Reading an antibody interface with acyl carrier protein

A conserved serine, which in acyl carrier proteins holds the arm that carries growing fatty acids, marks this site. The target is a flowering plant (Mesangiospermae) acyl carrier protein, and the serine begins a helix of mixed acidic and hydrophobic residues. The binder is an antibody Fv. All structures and binding effects here are computed predictions, not measurements.

Target sequence: MASLFTTSVTHLPSRLTSTQFTMAEPETLKIVQTTIAKQLSIDDDETTVAPATKFVDLGADSLDTVEILMALEEQFGVSIGESGAENISTVQDAADQIQKVKAADA

Starting Fv: VH: QVQLVQSGAEVKKPGSSVKVSCKASGGTFSRFATHWVRQAPGQGLEWMGGILLFLNTEDYNQRFKGRVTITADESTSTAYMELSSLRSEDTAVYYCARRRRIGRESDLVAYWGQGTLVTVSS VL: DIVMTQTPLSLSVTPGQPASISCRSSQSFVYGNRESKFHWYLQKPGQSPQLLIYFVSNRYSGVPDRFSGSGSGTDFTLKISRVEAEDVGVYYCMQQRQDILTFGQGTKLEIK

Co-folded model of the target and the binder:
Amino acid sequence: MASLFTTSVTHLPSRLTSTQFTMAEPETLKIVQTTIAKQLSIDDDETTVAPATKFVDLGADSLDTVEILMALEEQFGVSIGESGAENISTVQDAADQIQKVKAADA
Amino acid sequence: QVQLVQSGAEVKKPGSSVKVSCKASGGTFSRFATHWVRQAPGQGLEWMGGILLFLNTEDYNQRFKGRVTITADESTSTAYMELSSLRSEDTAVYYCARRRRIGRESDLVAYWGQGTLVTVSS
Amino acid sequence: DIVMTQTPLSLSVTPGQPASISCRSSQSFVYGNRESKFHWYLQKPGQSPQLLIYFVSNRYSGVPDRFSGSGSGTDFTLKISRVEAEDVGVYYCMQQRQDILTFGQGTKLEIK
């Protein structure tokens, strides 16, 4: 009962007013976290690869970051443009950008 | 096959600037880092800096802080290194080098230009 | 700043004999379970540098199996089991720390 009216709040306002505030779905975020952990050879520990974690704090260099984004593009069947890529610094940012381009490719 | 072709040799006076170009062929230009490495006569390799267009990032060796500017033009697949306030000790062969296509075992500086001799003499 | 120190700086070897080059980094950089971004290059006379060994011990494409790399932490070694005339040149170690590249001073290998 209570879960029915809490699921719509995270979805509606961001999609209607601003593309910058598109939040990734939990499923997308989980896949992104797993992919990043795999690309950086990190044990799949959700406390290490958390949504707010920056790529640089995981020891990633710029090419590691590009490789992560390319793995995500392949995983989700999308393309991230340069303007989208330059705004990505955290795990959440990557997930949000994937969600955004998935919606735009419709 | 990536090939890196650099601009020709230059002779410069102290206090002037030089801009060396590095044109890449083959592969995706913006998703690879381009690095600049120099080698003075009889000396070893010295990293100067690098650029990655896809993430809009630039990194410089602090020894050159304020004298080196690295840029790139995706439309021509060309990277540039400009060294200002030239001194005689800047006489060197300047190499561009590109990290290989993405893959953890292949994420390496593997493609090198032919080198550009810059001679600084009064 | 990371300093990469190679020893020896010069090496003269009889063909068919082994050679060994050491490289010491002033600072180790290993993050998590990832391999050290430590590599070896050869610059043959009159040529641009070429990659030999990547991630400590992996031979690059086309590199003969007489070349091997090893090491961990701050100490790394390149070995040539049997030196050939085509192996002459200057050998450089290189470490990547994020987007910063640091080369050793080089080791010149000559045939005796």

Binder residues are marked VH or VL and numbered sequentially along each chain; unmarked residues are the target's. Each candidate is built on the best design so far, called the template.

Q: Does VH F54S improve predicted binding, or is it a liability?

A: It is a severe liability, and the template stays. The ring of VH Phe54, in CDR-H2, rests against Val66, Glu82 and Ala85. With serine, the Fv cannot be placed reliably on the target. A small polar group probably cannot fill this patch between helices.

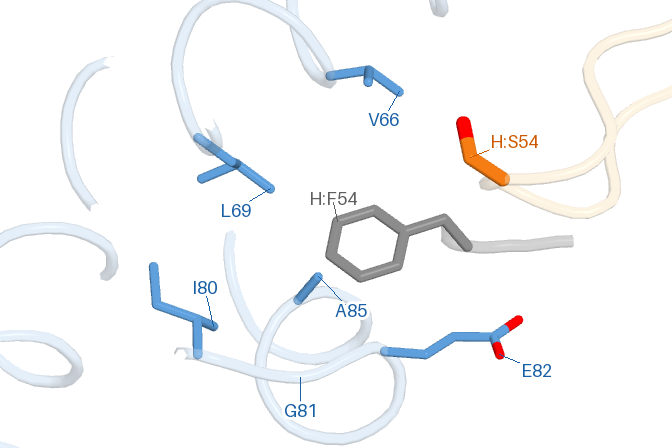
VH F54S, with the old side chain gray, the new one orange, and target residues including Val66, Glu82 and Ala85 blue. In every panel, a dashed line is a polar contact in that particular model; some don't hold up in repeat predictions, and the text doesn't count them.

Q: True or false: VH R99S is expected to outperform the template.

A: True, and the swap is kept. VH Arg99, in CDR-H3, forms a salt bridge with Asp61 and leans on Leu63, whereas serine only grazes Leu63. However, VH Ala33 now meets Leu63, and VL Arg34 gains a hydrogen bond to the Leu58 backbone. Removing bulk may let the surrounding loops settle closer.

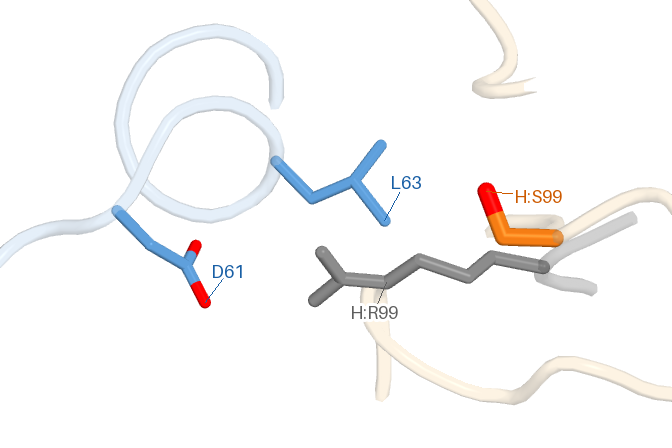
VH R99S beside target Asp61 and Leu63.

Q: Does VL D99Y retain, exceed or fall short of the template's modelled binding?

A: It falls far short. VL Asp99, in CDR-L3, lies against Asp61 despite their shared charge, and hydrogen bonds to the backbone and side chain of Ser62. Tyrosine yields no dependable complex, suggesting that those bonds outweigh the repulsion, or that the ring does not fit.

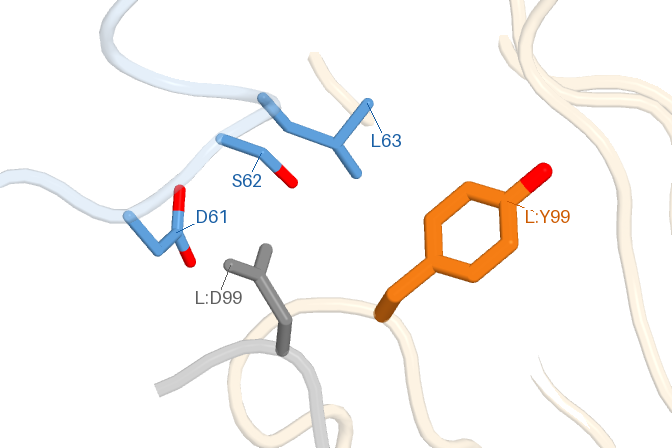
VL D99Y with target Asp61, Ser62 and Leu63.

Q: Is VH E105G predicted to help binding or hurt it?

A: It helps, and joins the template. VH Glu105, in CDR-H3, has no lasting partner, and glycine merely brushes Glu67. Elsewhere, VL Gln96 gains a hydrogen bond to Asp61, while VH Ser106 leaves Glu67. The benefit plausibly comes from removing negative charge near an acidic surface.

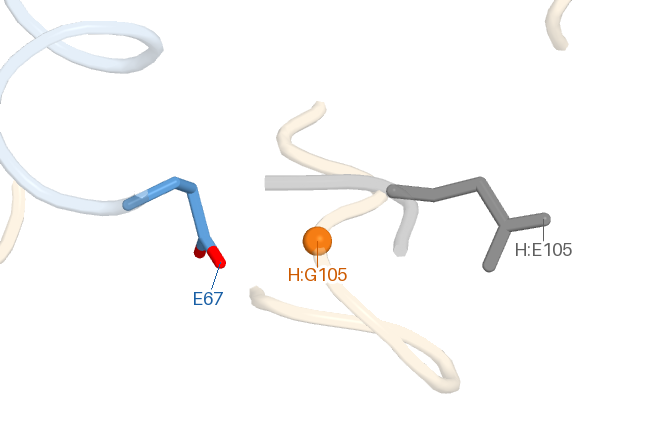
VH E105G near target Glu67.

Q: True or false: VL R34K would beat the template in computed binding.

A: False; it does far worse. VL Arg34, in CDR-L1, touches Leu40, hydrogen bonds to the Gly59 backbone and pairs with Asp64. Lysine only skims Ser41, and VH Phe54 loses contact with Ile80. Charge alone apparently cannot replace arginine's broad guanidinium group.

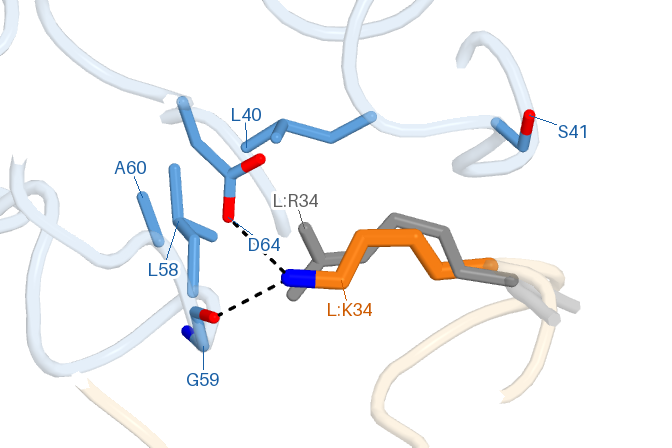
VL R34K among target residues including Leu40, Ser41, Gly59 and Asp64.

Q: Determine whether VH R101G retains, exceeds or falls short of the template's predicted binding.

A: It falls short by a wide margin. VH Arg101, in CDR-H3, lies along Glu67 and Met70 and forms a salt bridge with the glutamate. Glycine gives up these contacts. VH Ile102 picks up Met70, but a hydrophobic neighbor presumably cannot make up for the lost charge pair.

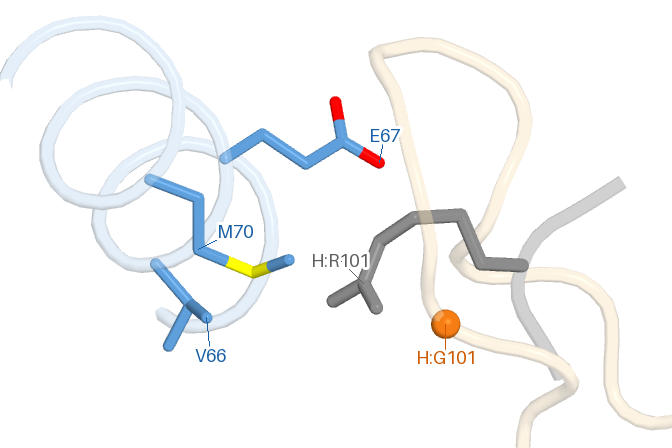
VH R101G with target Val66, Glu67 and Met70.

Q: Does VL D99T improve modelled binding, or is it a liability?

A: It is a major liability. No trustworthy binding arrangement emerges once VL Asp99 and its hydrogen bonds to Ser62 are replaced. Threonine is small and polar, so bulk alone is an unlikely explanation at this position. A carboxylate may be especially suited to the backbone NH groups exposed where a helix begins.

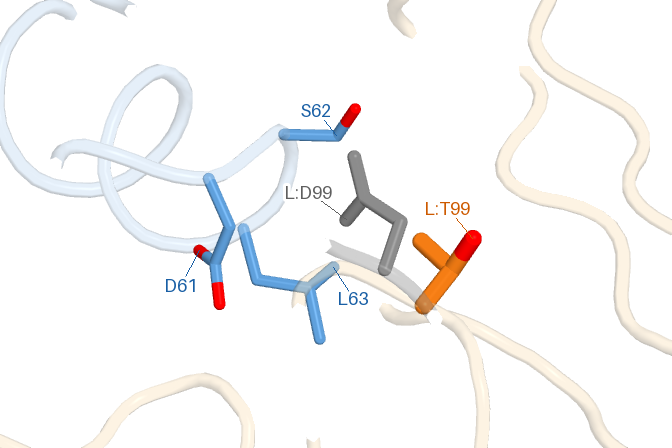
VL D99T beside target Asp61, Ser62 and Leu63.

Q: True or false: VH L55I/VL R34Y/VL D99S is predicted to outperform the template.

A: False; it greatly underperforms. In the template, VH Leu55 of CDR-H2 covers Ser62, Thr65, Val66 and Ala85, VL Arg34 reaches Leu40, Gly59 and Asp64, and VL Asp99 holds Ser62. The candidate's placement is too uncertain to show new contacts. No single swap can be blamed, although both VL positions have already proved sensitive.

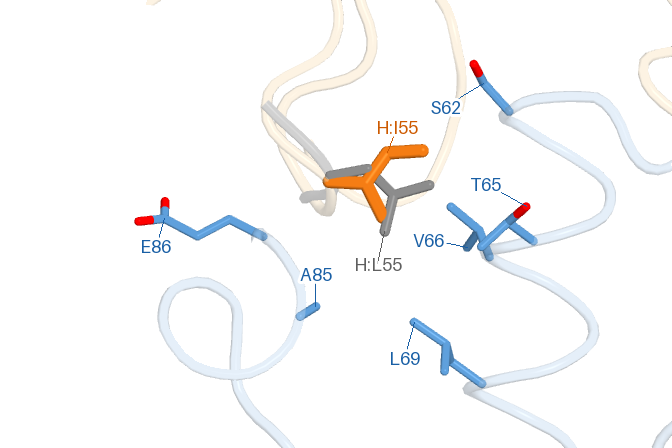
The VH L55I swap with target residues including Ser62, Thr65, Val66 and Ala85.

Q: Is VH L52V expected to match, exceed or fall short of the template's binding?

A: It exceeds it and becomes the template. VH Leu52, in CDR-H2, contacts Ser62, Leu63 and Val66, while valine keeps only Ser62. The lost contacts do not explain a gain; perhaps the shorter side chain relieves crowding against the helix.

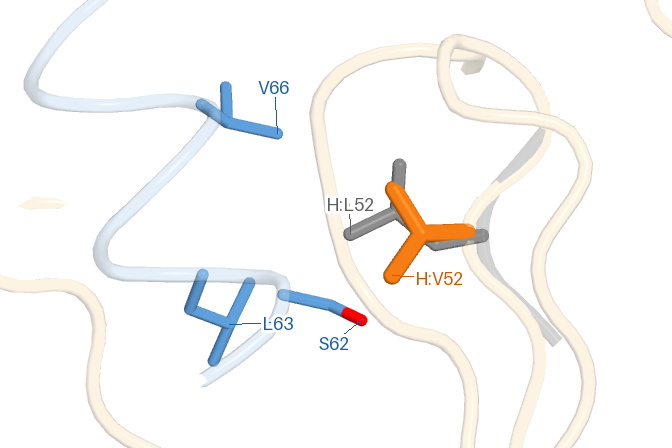
VH L52V facing target Ser62, Leu63 and Val66.

Q: Is VH R31K an asset or a liability for predicted binding?

A: A serious liability. VH Arg31, in CDR-H1, pairs with Glu73 and donates a hydrogen bond to the Ile80 backbone. Lysine keeps the salt bridge and adds contact with Val66 and Met70, but loses the backbone bond, and VH Ser99 slips off Leu63. Arginine's ability to span an acid and a carbonyl seems to matter more than the added packing.

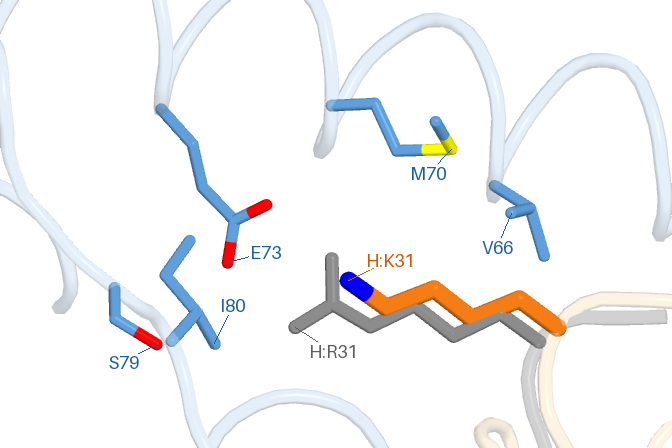
VH R31K with target residues including Val66, Met70, Glu73 and Ile80.

Q: True or false: on the template that now carries VH Val52, VL R34K would improve computed binding.

A: False; it underperforms. Here VL Arg34 shows only packing against Leu40, which fades to a glancing touch with lysine. The penalty is smaller than before, possibly because arginine has less to lose in this model.

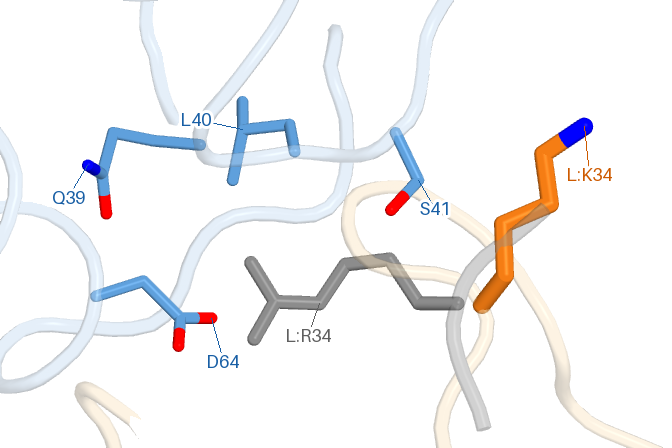
VL R34K near target Gln39, Leu40, Ser41 and Asp64.

Q: Determine whether VH G105Y/VH D107H/VL Q96I retains, exceeds or falls short of the template's modelled binding.

A: It exceeds it, and all three swaps carry forward. VH Asp107, in CDR-H3, touches Leu63 but puts negative charge near Glu67. Histidine instead hydrogen bonds to Asp61 and nestles against Asp61, Leu63 and Asp64. VH Tyr105 has no steady partner, and VL Ile96, in CDR-L3, grazes Asp61 where glutamine also grazes Leu63. VH Ser106 regains Glu67, while VH Ser99 loses Leu63. Histidine looks the likeliest contributor, but no candidate isolates it.

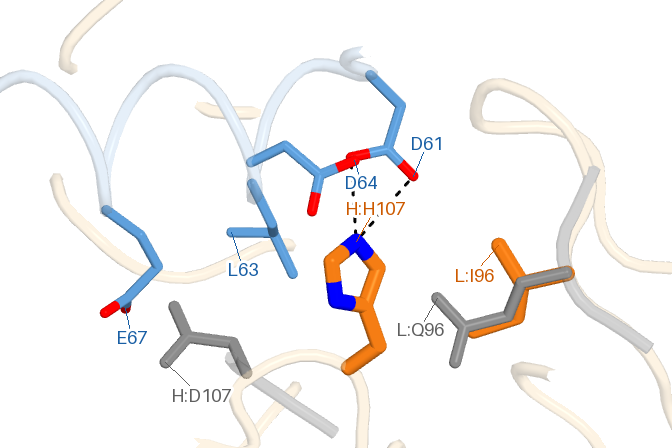
VH D107H/VL Q96I with target Asp61, Leu63, Asp64 and Glu67.

Q: Does VH V52F improve predicted binding, or is it a liability?

A: It is a large liability. Phenylalanine extends beyond valine's Ser62 contact to Leu63 and Val66, and VH Ser106 gains a backbone hydrogen bond with Glu67. Yet VH Arg101 loses its packing and salt bridge with Glu67. Valine beats both leucine and phenylalanine, which suggests that bulk here disturbs how the helix sits.

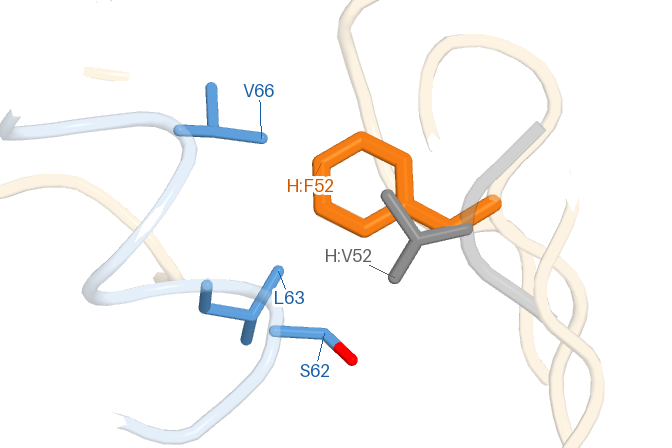
VH V52F against target Ser62, Leu63 and Val66.

Q: True or false: VH L55K is expected to bind better than the template.

A: False; it is expected to bind worse. VH Leu55 spreads over Ser62, Thr65, Val66 and Ala85. Lysine rests only on Thr65 and hydrogen bonds to the backbones of Ala85 and Ile88. These polar bonds apparently do not repay the lost hydrophobic fit.

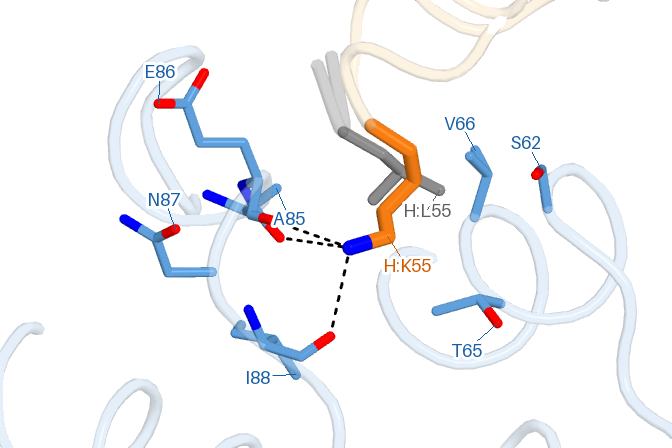
VH L55K with target residues including Thr65, Val66, Ala85 and Ile88.

Q: Does VL R34T retain, exceed or fall short of the template's computed binding?

A: It falls short. In this template, VL Arg34 leans on Leu40 and hydrogen bonds to the backbones of Leu40, Leu58 and Gly59. Threonine, probably too short for that job, scarcely reaches Gly59 and Asp64. CDR-H3 contacts change too: VH His107 moves its hydrogen bond from Asp61 to Glu67, VH Arg101 and VH Ser106 lose packing with Glu67, and VH Tyr105 meets Gln39.

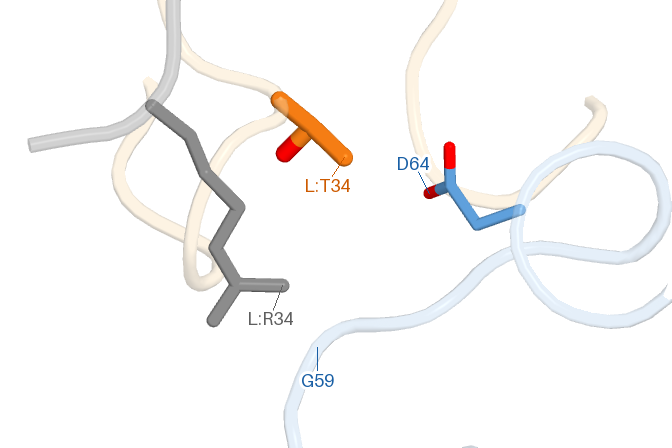
VL R34T near target Gly59 and Asp64, with the old binder laid onto the new pose.

Q: Is VH S106R predicted to improve binding or to weaken it?

A: Neither; it is about neutral, so the template stays. VH Ser106, in CDR-H3, touches Glu67, whereas arginine finds no stable partner. VH His107 trades Asp61 and Asp64 for Glu67, and VH Tyr105 reaches Gln39. These shifts may cancel, and the unpaired positive charge seems to add little.

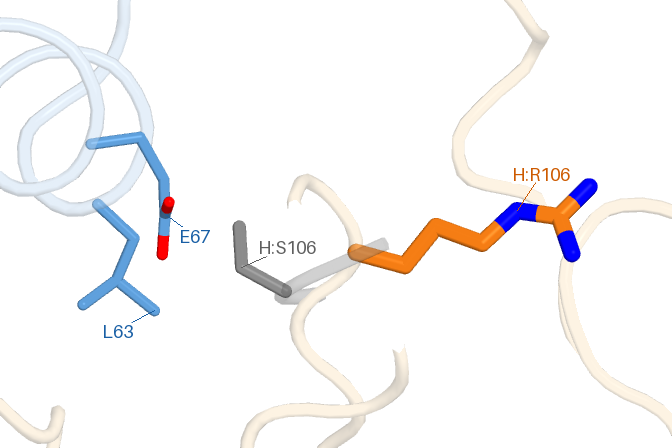
VH S106R beside target Leu63 and Glu67.

The best design overall differs from the start by VH L52V/R99S/E105Y/D107H and VL Q96I. It is predicted to bind far better than the start, through a confidently modelled interface.

Final Fv: VH: QVQLVQSGAEVKKPGSSVKVSCKASGGTFSRFATHWVRQAPGQGLEWMGGIVLFLNTEDYNQRFKGRVTITADESTSTAYMELSSLRSEDTAVYYCARSRRIGRYSHLVAYWGQGTLVTVSS VL: DIVMTQTPLSLSVTPGQPASISCRSSQSFVYGNRESKFHWYLQKPGQSPQLLIYFVSNRYSGVPDRFSGSGSGTDFTLKISRVEAEDVGVYYCMQIRQDILTFGQGTKLEIK

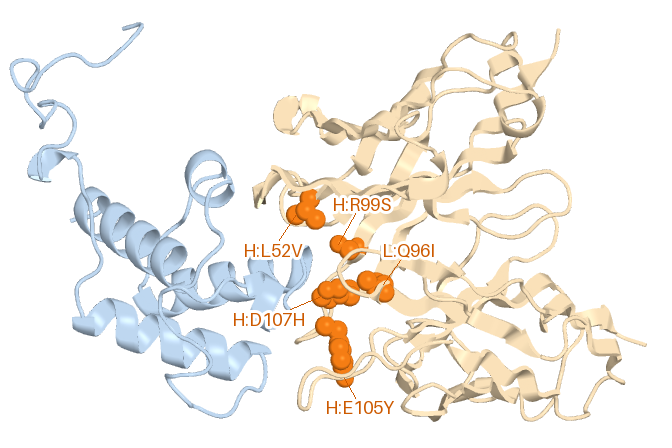
The whole final complex, with the target pale blue, the binder pale orange and side chains that differ from the start as orange spheres.

The predictions favor a binder that surrounds the Ser62 helix with well-fitted hydrophobic groups and precisely placed polar ones. In CDR-H2, they prefer an aromatic ring at VH 54, leucine at VH 55 and a compact valine at VH 52. A small residue also suits VH 99, near Leu63. Ser62 itself is best served by aspartate at VL 99, despite the neighboring Asp61.

Around that core, they favor arginine at VH 31 for Glu73 and the Ile80 backbone, at VH 101 for Glu67 and Met70, and at VL 34 for the carbonyls of Leu40, Leu58 and Gly59. VL Lys37 and VH His107 meet Asp61 and Asp64, though neither is tested alone. The predictions argue against bulk at VH 52, polar replacements at VH 54 and VH 55, lysine for an arginine that bonds to backbone, and probably spare acids in CDR-H3. Positive charge appears useful where it can reach a partner.